Designing a minibinder against Hfq

The target is Hfq, a bacterial RNA-binding protein that helps small regulatory RNAs pair with messenger RNAs. The site is an exposed β-strand edge, together with the neighbouring sheet surface and loops.

Target sequence: MAKSQINVQDQFLNKVRKEKIWVNVQLTTGKELEGYITSFDNFSLILKSSTDQLIYKHAISCISPYDKTGKFQTFEEKPGT

Starting 71-residue binder: GDEDDAVVELSSAKSAKKWMKITKKRIEKYEKKIEDNKGDPEAAEKAKSYLEGAKKVYEALKEILEELEKS

Predicted structure:
Amino acid sequence: MAKSQINVQDQFLNKVRKEKIWVNVQLTTGKELEGYITSFDNFSLILKSSTDQLIYKHAISCISPYDKTGKFQTFEEKPGT
Amino acid sequence: GDEDDAVVELSSAKSAKKWMKITKKRIEKYEKKIEDNKGDPEAAEKAKSYLEGAKKVYEALKEILEELEKS
């Protein structure tokens, strides 16, 4: 069974969680939230900043890390046309 | 405004307790789905994955509640 791209997305979320990388979470509404991802499951993630927020994954458009090493992996699906 | 129900502020013990209760009901729902789908391994496996995730979120909510009550 070939590995799917879903494993790559889980690896991304685990990396930003474990390394405490500050992220920008853009919602499908266009609203943006920032913080650290402290926990996640198949439905949601918990984003910690000055407060804690539970965000449903179905409402997330993308998550962008603020990693100064210049190495970051967005999970953008594909270029829109 | 209408920010949508997609974002839940966990800034008070009351909100954390509310979402722990909701998540616990979700856990019970998935446990029932696993039992109800004993004859359908694919459906049961999916429900088990959801259950595992819901339990992790429940534990994170418990930790948030403990911090909020720590004052």
């Amino acid at each position: 069974m070939a590995k799917s791209q879903i494993n790559v997305q889980d690896q991304f979320l685990n990396k930003v969680r474990k390394e405490k990388i500050w992220v920008n979470v853009q919602l499908t509404t266009g609203k943006e939230l920032e913080g650290y991802i402290t926990s996640f499951d198949n439905f949601s993630l918990i984003l910690k900043s000055s407060t804690d927020q539970l965000i449903y994954k179905h409402a997330i458009s993308c998550i962008s890390p603020y990693d100064k090493t210049g190495k970051f992996q967005t999970f953008e699906e594909k270029p829109g046309t | 405004g209408d920010e949508d129900d997609a974002v839940v502020e966990l800034s008070s013990a009351k909100s954390a307790k509310k979402w722990m209760k909701i998540t616990k009901k979700r856990i019970e729902k998935y446990e029932k789905k696993i039992e109800d789908n004993k004859g359908d391994p694919e459906a049961a496996e999916k429900a088990k994955s959801y259950l595992e995730g819901a339990k992790k979120v429940y534990e994170a909510l418990k930790e948030i509640l403990e911090e909020l009550e720590k004052s």

All structures and binding outcomes here come from computation, and none has been measured experimentally.

In the starting model, the binder's Ala6, Val8 and Leu10 make backbone hydrogen bonds with Hfq's Tyr56, Leu54 and Asp52 respectively, extending the target's sheet. Two binder helices follow this short strand. The first reaches Hfq's Tyr56, while the second runs across its Asn42, Asp41 and Ile46. Each round mutates the current lead, meaning the best design so far.

Round 1 is Tyr30→Ile in the first helix, where the tyrosine only grazes Hfq's Phe43. The mutation is predicted to be neutral and is not kept. Isoleucine finds no lasting contact, and there was probably little to lose.

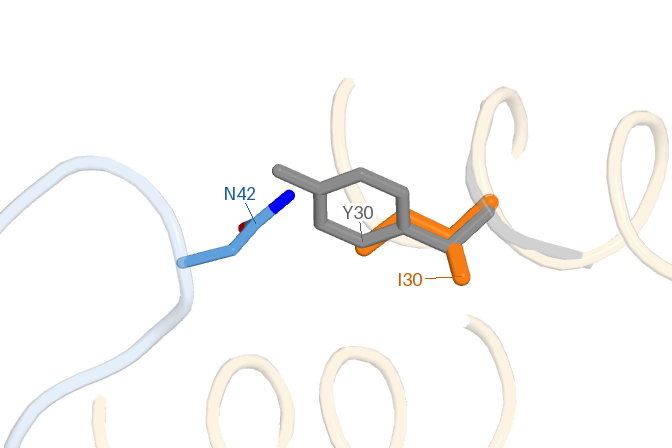
Tyr30→Ile near Hfq's Asn42, with the old binder laid onto the new pose, the old side chain gray, the new one orange and the target blue. Dashes in these pictures mark polar contacts in a single prediction; the description keeps to bonds found in a majority of the models.

Round 2 tries Leu10→Tyr just after the binder's strand. Besides its backbone bond, the leucine rests against Hfq's Asp52 and Leu54. Predicted affinity falls, so leucine stays. The variant cannot be placed reliably on the target, leaving its contacts unknown, but a long aromatic side chain may be too bulky here.

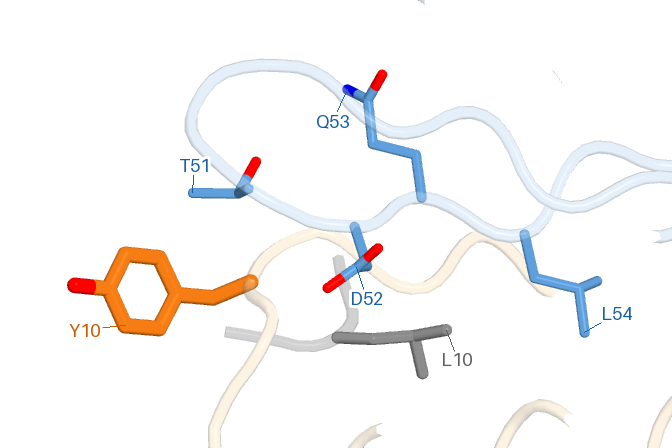
Leu10→Tyr, laid onto the earlier design's pose, beside Hfq's Thr51, Asp52, Gln53 and Leu54.

Round 3 makes Ile64→Met in the second helix, at a residue lying against Hfq's Ile46 and Asp52. This is predicted to be deleterious and is dropped. No dependable binding geometry emerges. Perhaps flexible methionine fills the space less well than the stiffer, branched isoleucine.

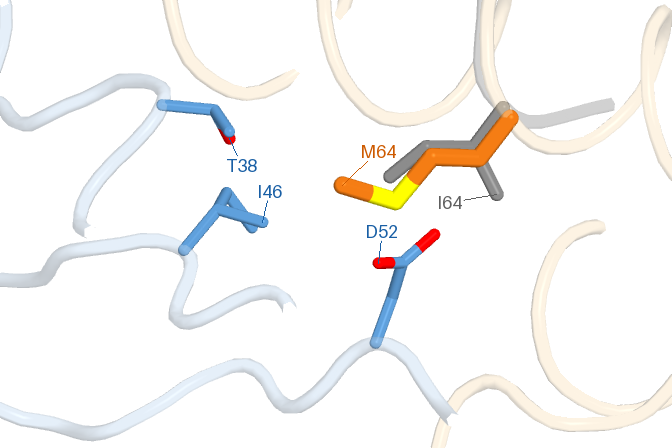
Ile64→Met with Hfq's Thr38, Ile46 and Asp52.

Round 4 tests Ala6→Lys just before the strand, where the backbone bonds to Hfq's Tyr56. Predicted binding is about the same, and the starting design remains the current lead. Lysine keeps the bond and adds contact with the target's Tyr56 and Ala59, which may only just repay the cost of ordering a long side chain.

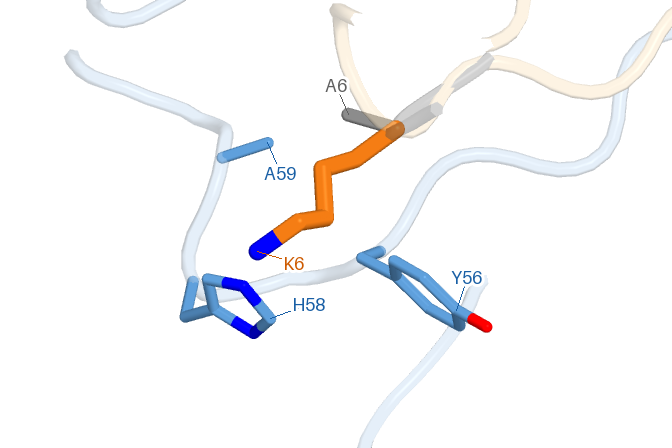
Ala6→Lys beside Hfq's Tyr56, His58 and Ala59.

Round 5 reverses a charge in the first helix with Arg26→Glu. The arginine has no consistent partner on Hfq in this design. The result is predicted to be neutral, and arginine is retained. Glutamate finds no partner either, which likely explains the indifference.

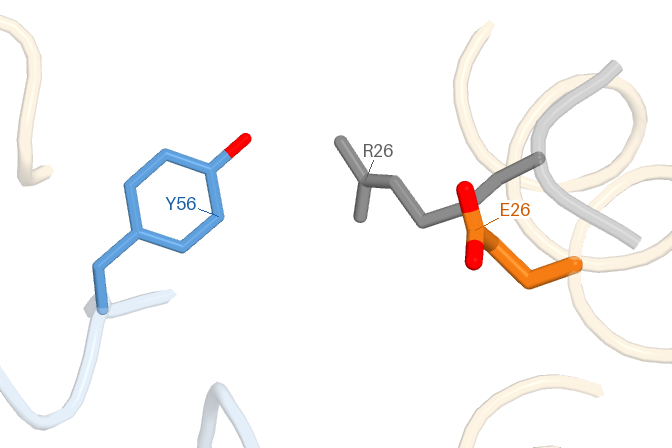
Arg26→Glu with Hfq's Tyr56.

Round 6 is Ala6→Gly, again at the residue whose backbone pairs with Hfq's Tyr56. Predicted affinity rises, and this variant becomes the current lead. The bond persists, and the binder's neighbouring Val7 now reaches the target's Leu27. Since lysine's extra contacts brought no gain, backbone freedom may matter more here than side-chain packing, with glycine letting the strand settle.

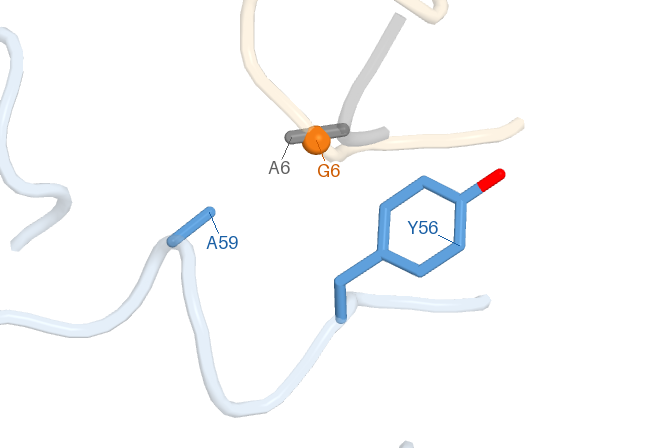
Ala6→Gly beside Hfq's Tyr56 and Ala59.

Round 7 puts Val8→Leu in the middle of the strand, where valine shares a backbone bond with Hfq's Leu54. Predicted binding is weaker, so the mutation is discarded. The bond survives, and the binder's Arg26 even gains a salt bridge to the target's Asp41, so the contacts do not explain the loss. One possibility is that β-branched valine holds a strand shape better.

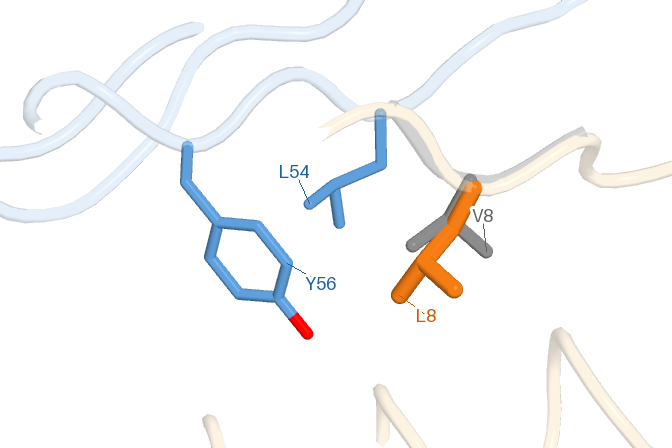
Val8→Leu with Hfq's Leu54 and Tyr56.

Round 8 introduces Trp19→Glu in the first helix, where the tryptophan ring now lies against Hfq's Leu54 and Tyr56. The mutation is predicted to be beneficial and is carried forward. Glutamate still touches Leu54 and forms a hydrogen bond to Tyr56. The target's tyrosine has a polar hydroxyl as well as a ring, so a hydrogen-bonding partner may suit it better than bulk. The binder's Leu61 also gains contact with Hfq's Leu54, which could contribute.

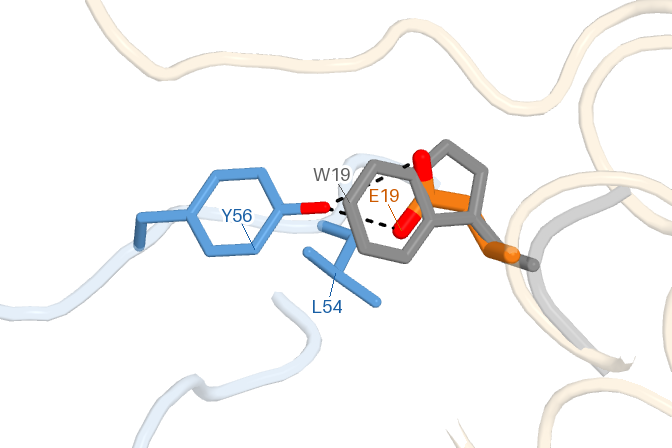
Trp19→Glu beside Hfq's Leu54 and Tyr56.

Round 9 is Glu42→Arg, early in the second helix and without any stable contact with Hfq. Predicted affinity is essentially unchanged, and the current lead stands. Arginine does not engage the target either, so the charge here probably matters little.

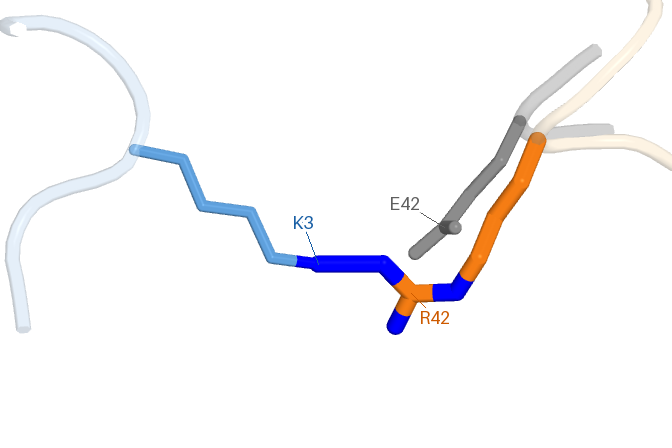
Glu42→Arg with Hfq's Lys3.

Round 10 combines Leu10→Phe + Tyr50→His. The leucine sits against Hfq's Asp52, Gln53 and Leu54, and the second-helix tyrosine against its Asn42. The pair is predicted to be deleterious, and neither is kept. Both new side chains retain those neighbours, but position 10 loses its backbone bond to Asp52. The binder's Leu61 and Ile64 also part from the target's Leu54 and Ile46 respectively. Phenylalanine may be wedging the interface open, although histidine's share cannot be separated.

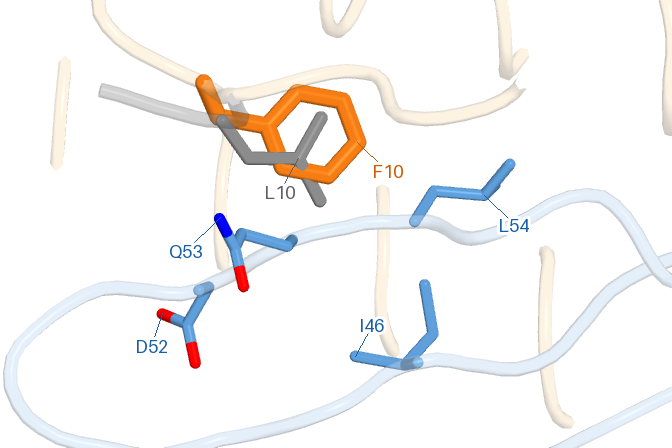
Leu10→Phe among Hfq's Ile46, Asp52, Gln53 and Leu54.

Round 11 tries Ala54→Asn in the second helix, where alanine just brushes Hfq's Asp41. Predicted binding is stronger, and the mutation joins the current lead. Asparagine settles against Asp41 and hydrogen-bonds to the target's Asn42. Its short amide seems to have the reach and polarity that this loop can use.

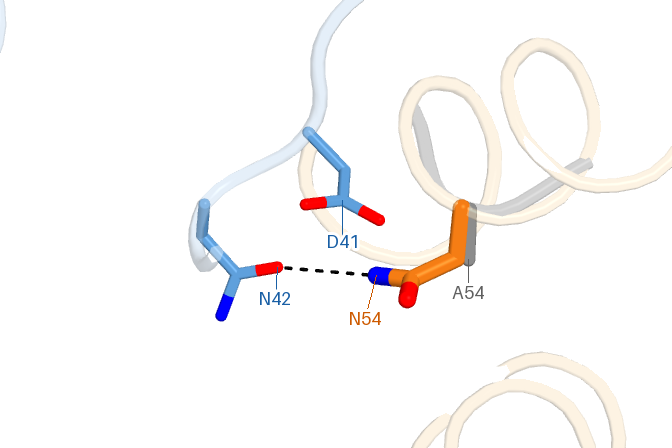
Ala54→Asn beside Hfq's Asp41 and Asn42.

Round 12 changes the next positions along that helix with Lys55→Gln + Lys56→Met. Lys55 has no regular contact with the target, while Lys56 lies close to Hfq's Arg17, another positive charge. Predicted affinity rises, and both mutations are kept. Gln55 stays out of the interface, whereas Met56 nestles against the target's Arg17, Ser39 and Phe40. Trading charge repulsion for uncharged packing is the likeliest explanation, but neither mutation is tested alone.

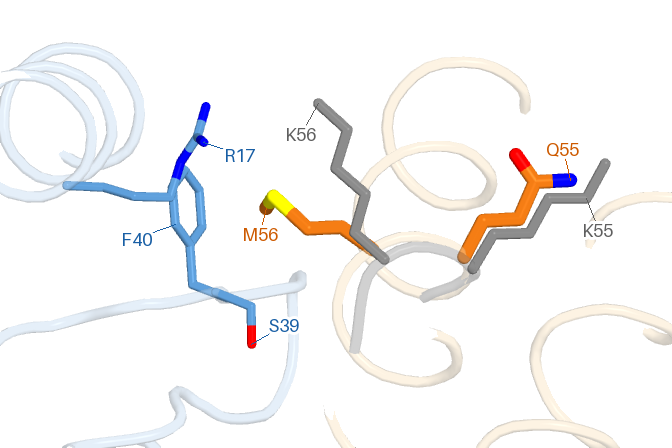
Lys55→Gln + Lys56→Met with Hfq's Arg17, Ser39 and Phe40.

Round 13 is Glu9→Pro + Asn54→Ala. The strand glutamate touches and hydrogen-bonds to Hfq's Gln53, and the asparagine engages its Asp41 and Asn42. Predicted binding weakens, so the current lead is unchanged. Both hydrogen bonds disappear, with proline only skimming the target's Asp52 and Gln53, and alanine its Asp41. Undoing round 11 probably costs something, and proline's poor fit to strands may add to it.

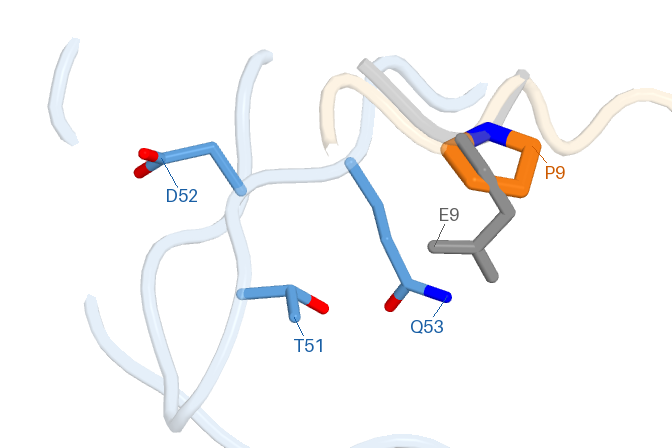
Glu9→Pro beside Hfq's Thr51, Asp52 and Gln53.

Round 14 pairs Leu10→Tyr + Tyr30→Leu. Leu10 still lies along Hfq's Asp52 to Leu54, and in the current lead Tyr30 hydrogen-bonds to the target's Asn42. Predicted affinity falls sharply, and the pair is rejected. The model gives no trustworthy placement from which to read contacts. Tyrosine at position 10 was already unfavorable alone, and removing Tyr30's hydrogen bond may compound the damage.

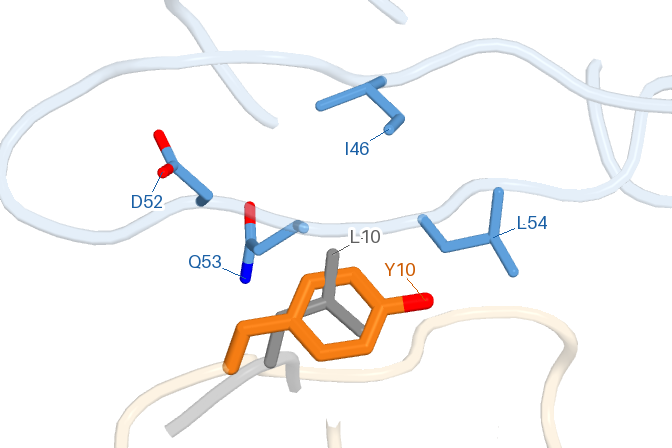
Leu10→Tyr with Hfq's Ile46, Asp52, Gln53 and Leu54.

Round 15 makes Glu9→Gln + Leu10→Ile, at the residues bonded to Hfq's Gln53 and Asp52 respectively. The combination is predicted to be deleterious and is set aside. Both positions keep their contacts, and the binder's Val57 gains one with the target's Ile46, so the contacts offer no explanation. The lost charge or the shifted branch point could be responsible.

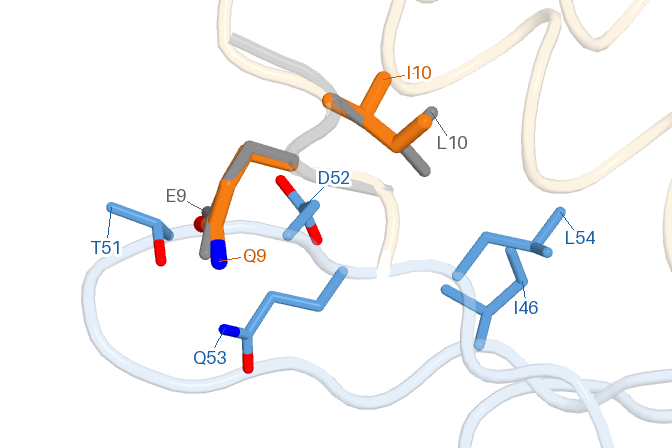
Glu9→Gln + Leu10→Ile with Hfq's Ile46 and Thr51 through Leu54.

Round 16 repeats Glu42→Arg on the current lead, where the glutamate now makes glancing contact with Hfq's Lys3. It is again predicted to be neutral and is not adopted. Arginine holds no contact, suggesting that the brush with Lys3 is worth little.

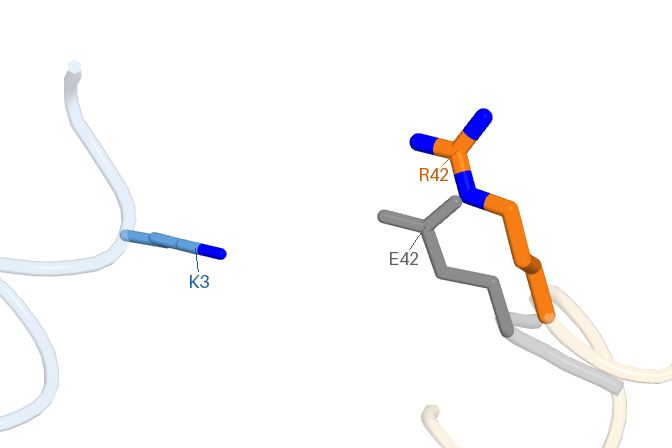
Glu42→Arg near Hfq's Lys3.

Round 17 tests Glu69→Leu near the end of the second helix, clear of the target. Predicted binding hardly changes, and glutamate stays. Leucine is also out of reach of Hfq, so its hydrophobic surface presumably goes unused.

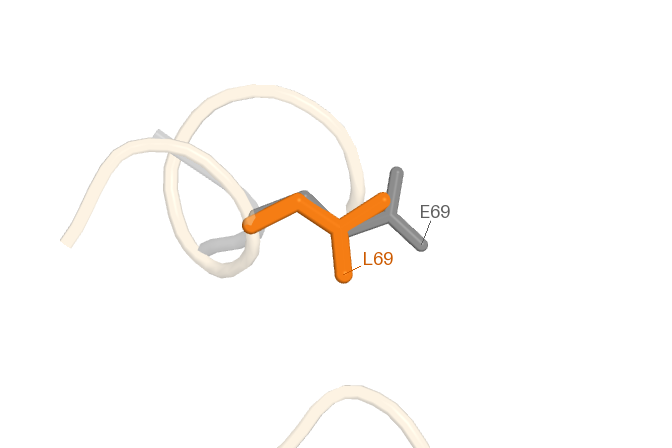
Glu69→Leu, with no Hfq residue close enough to draw.

The best design overall is the one from round 12, carrying Ala6→Gly + Trp19→Glu + Ala54→Asn + Lys55→Gln + Lys56→Met. Its predicted binding is far stronger than that of the start, and its interface is modelled with confidence.

Final sequence: GDEDDGVVELSSAKSAKKEMKITKKRIEKYEKKIEDNKGDPEAAEKAKSYLEGNQMVYEALKEILEELEKS

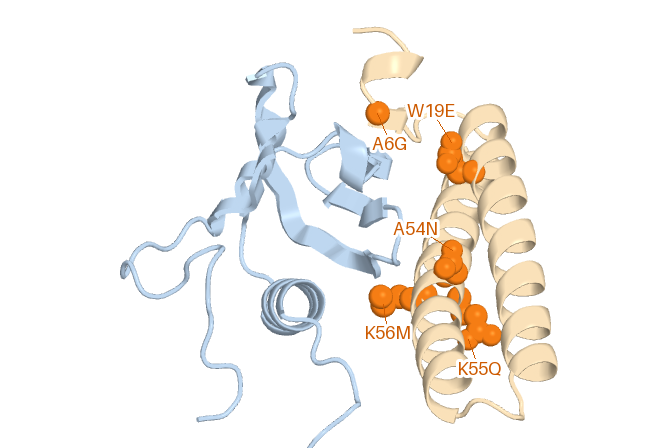
The final complex, with Hfq pale blue, the binder pale orange and side chains that differ from the start as orange spheres.

Against Hfq, the predictions favor a binder that pairs its backbone with the target's Asp52, Leu54 and Tyr56. Along that binder segment they prefer flexible glycine at 6, valine at 8, hydrogen-bonding glutamate at 9 and leucine at 10, with Val7 covering Hfq's Leu27, Leu33 and Ile55. The second helix supplies more nonpolar packing, with Leu61 and Ile64 over the target's Ile46, and Met56 and Val57 against its Ser39 and Phe40.

Where Hfq offers polar groups, the predictions favor hydrogen-bonding partners: the binder's Glu19 for the target's Tyr56, and its Asn54, alongside Tyr30 and Tyr50, for the loop around the target's Asn42. They disfavor aromatic residues at binder position 10, leucine at 8 and methionine at 64. On the weaker evidence of paired mutations, they also argue against proline in the strand and a positive charge facing Hfq's Arg17.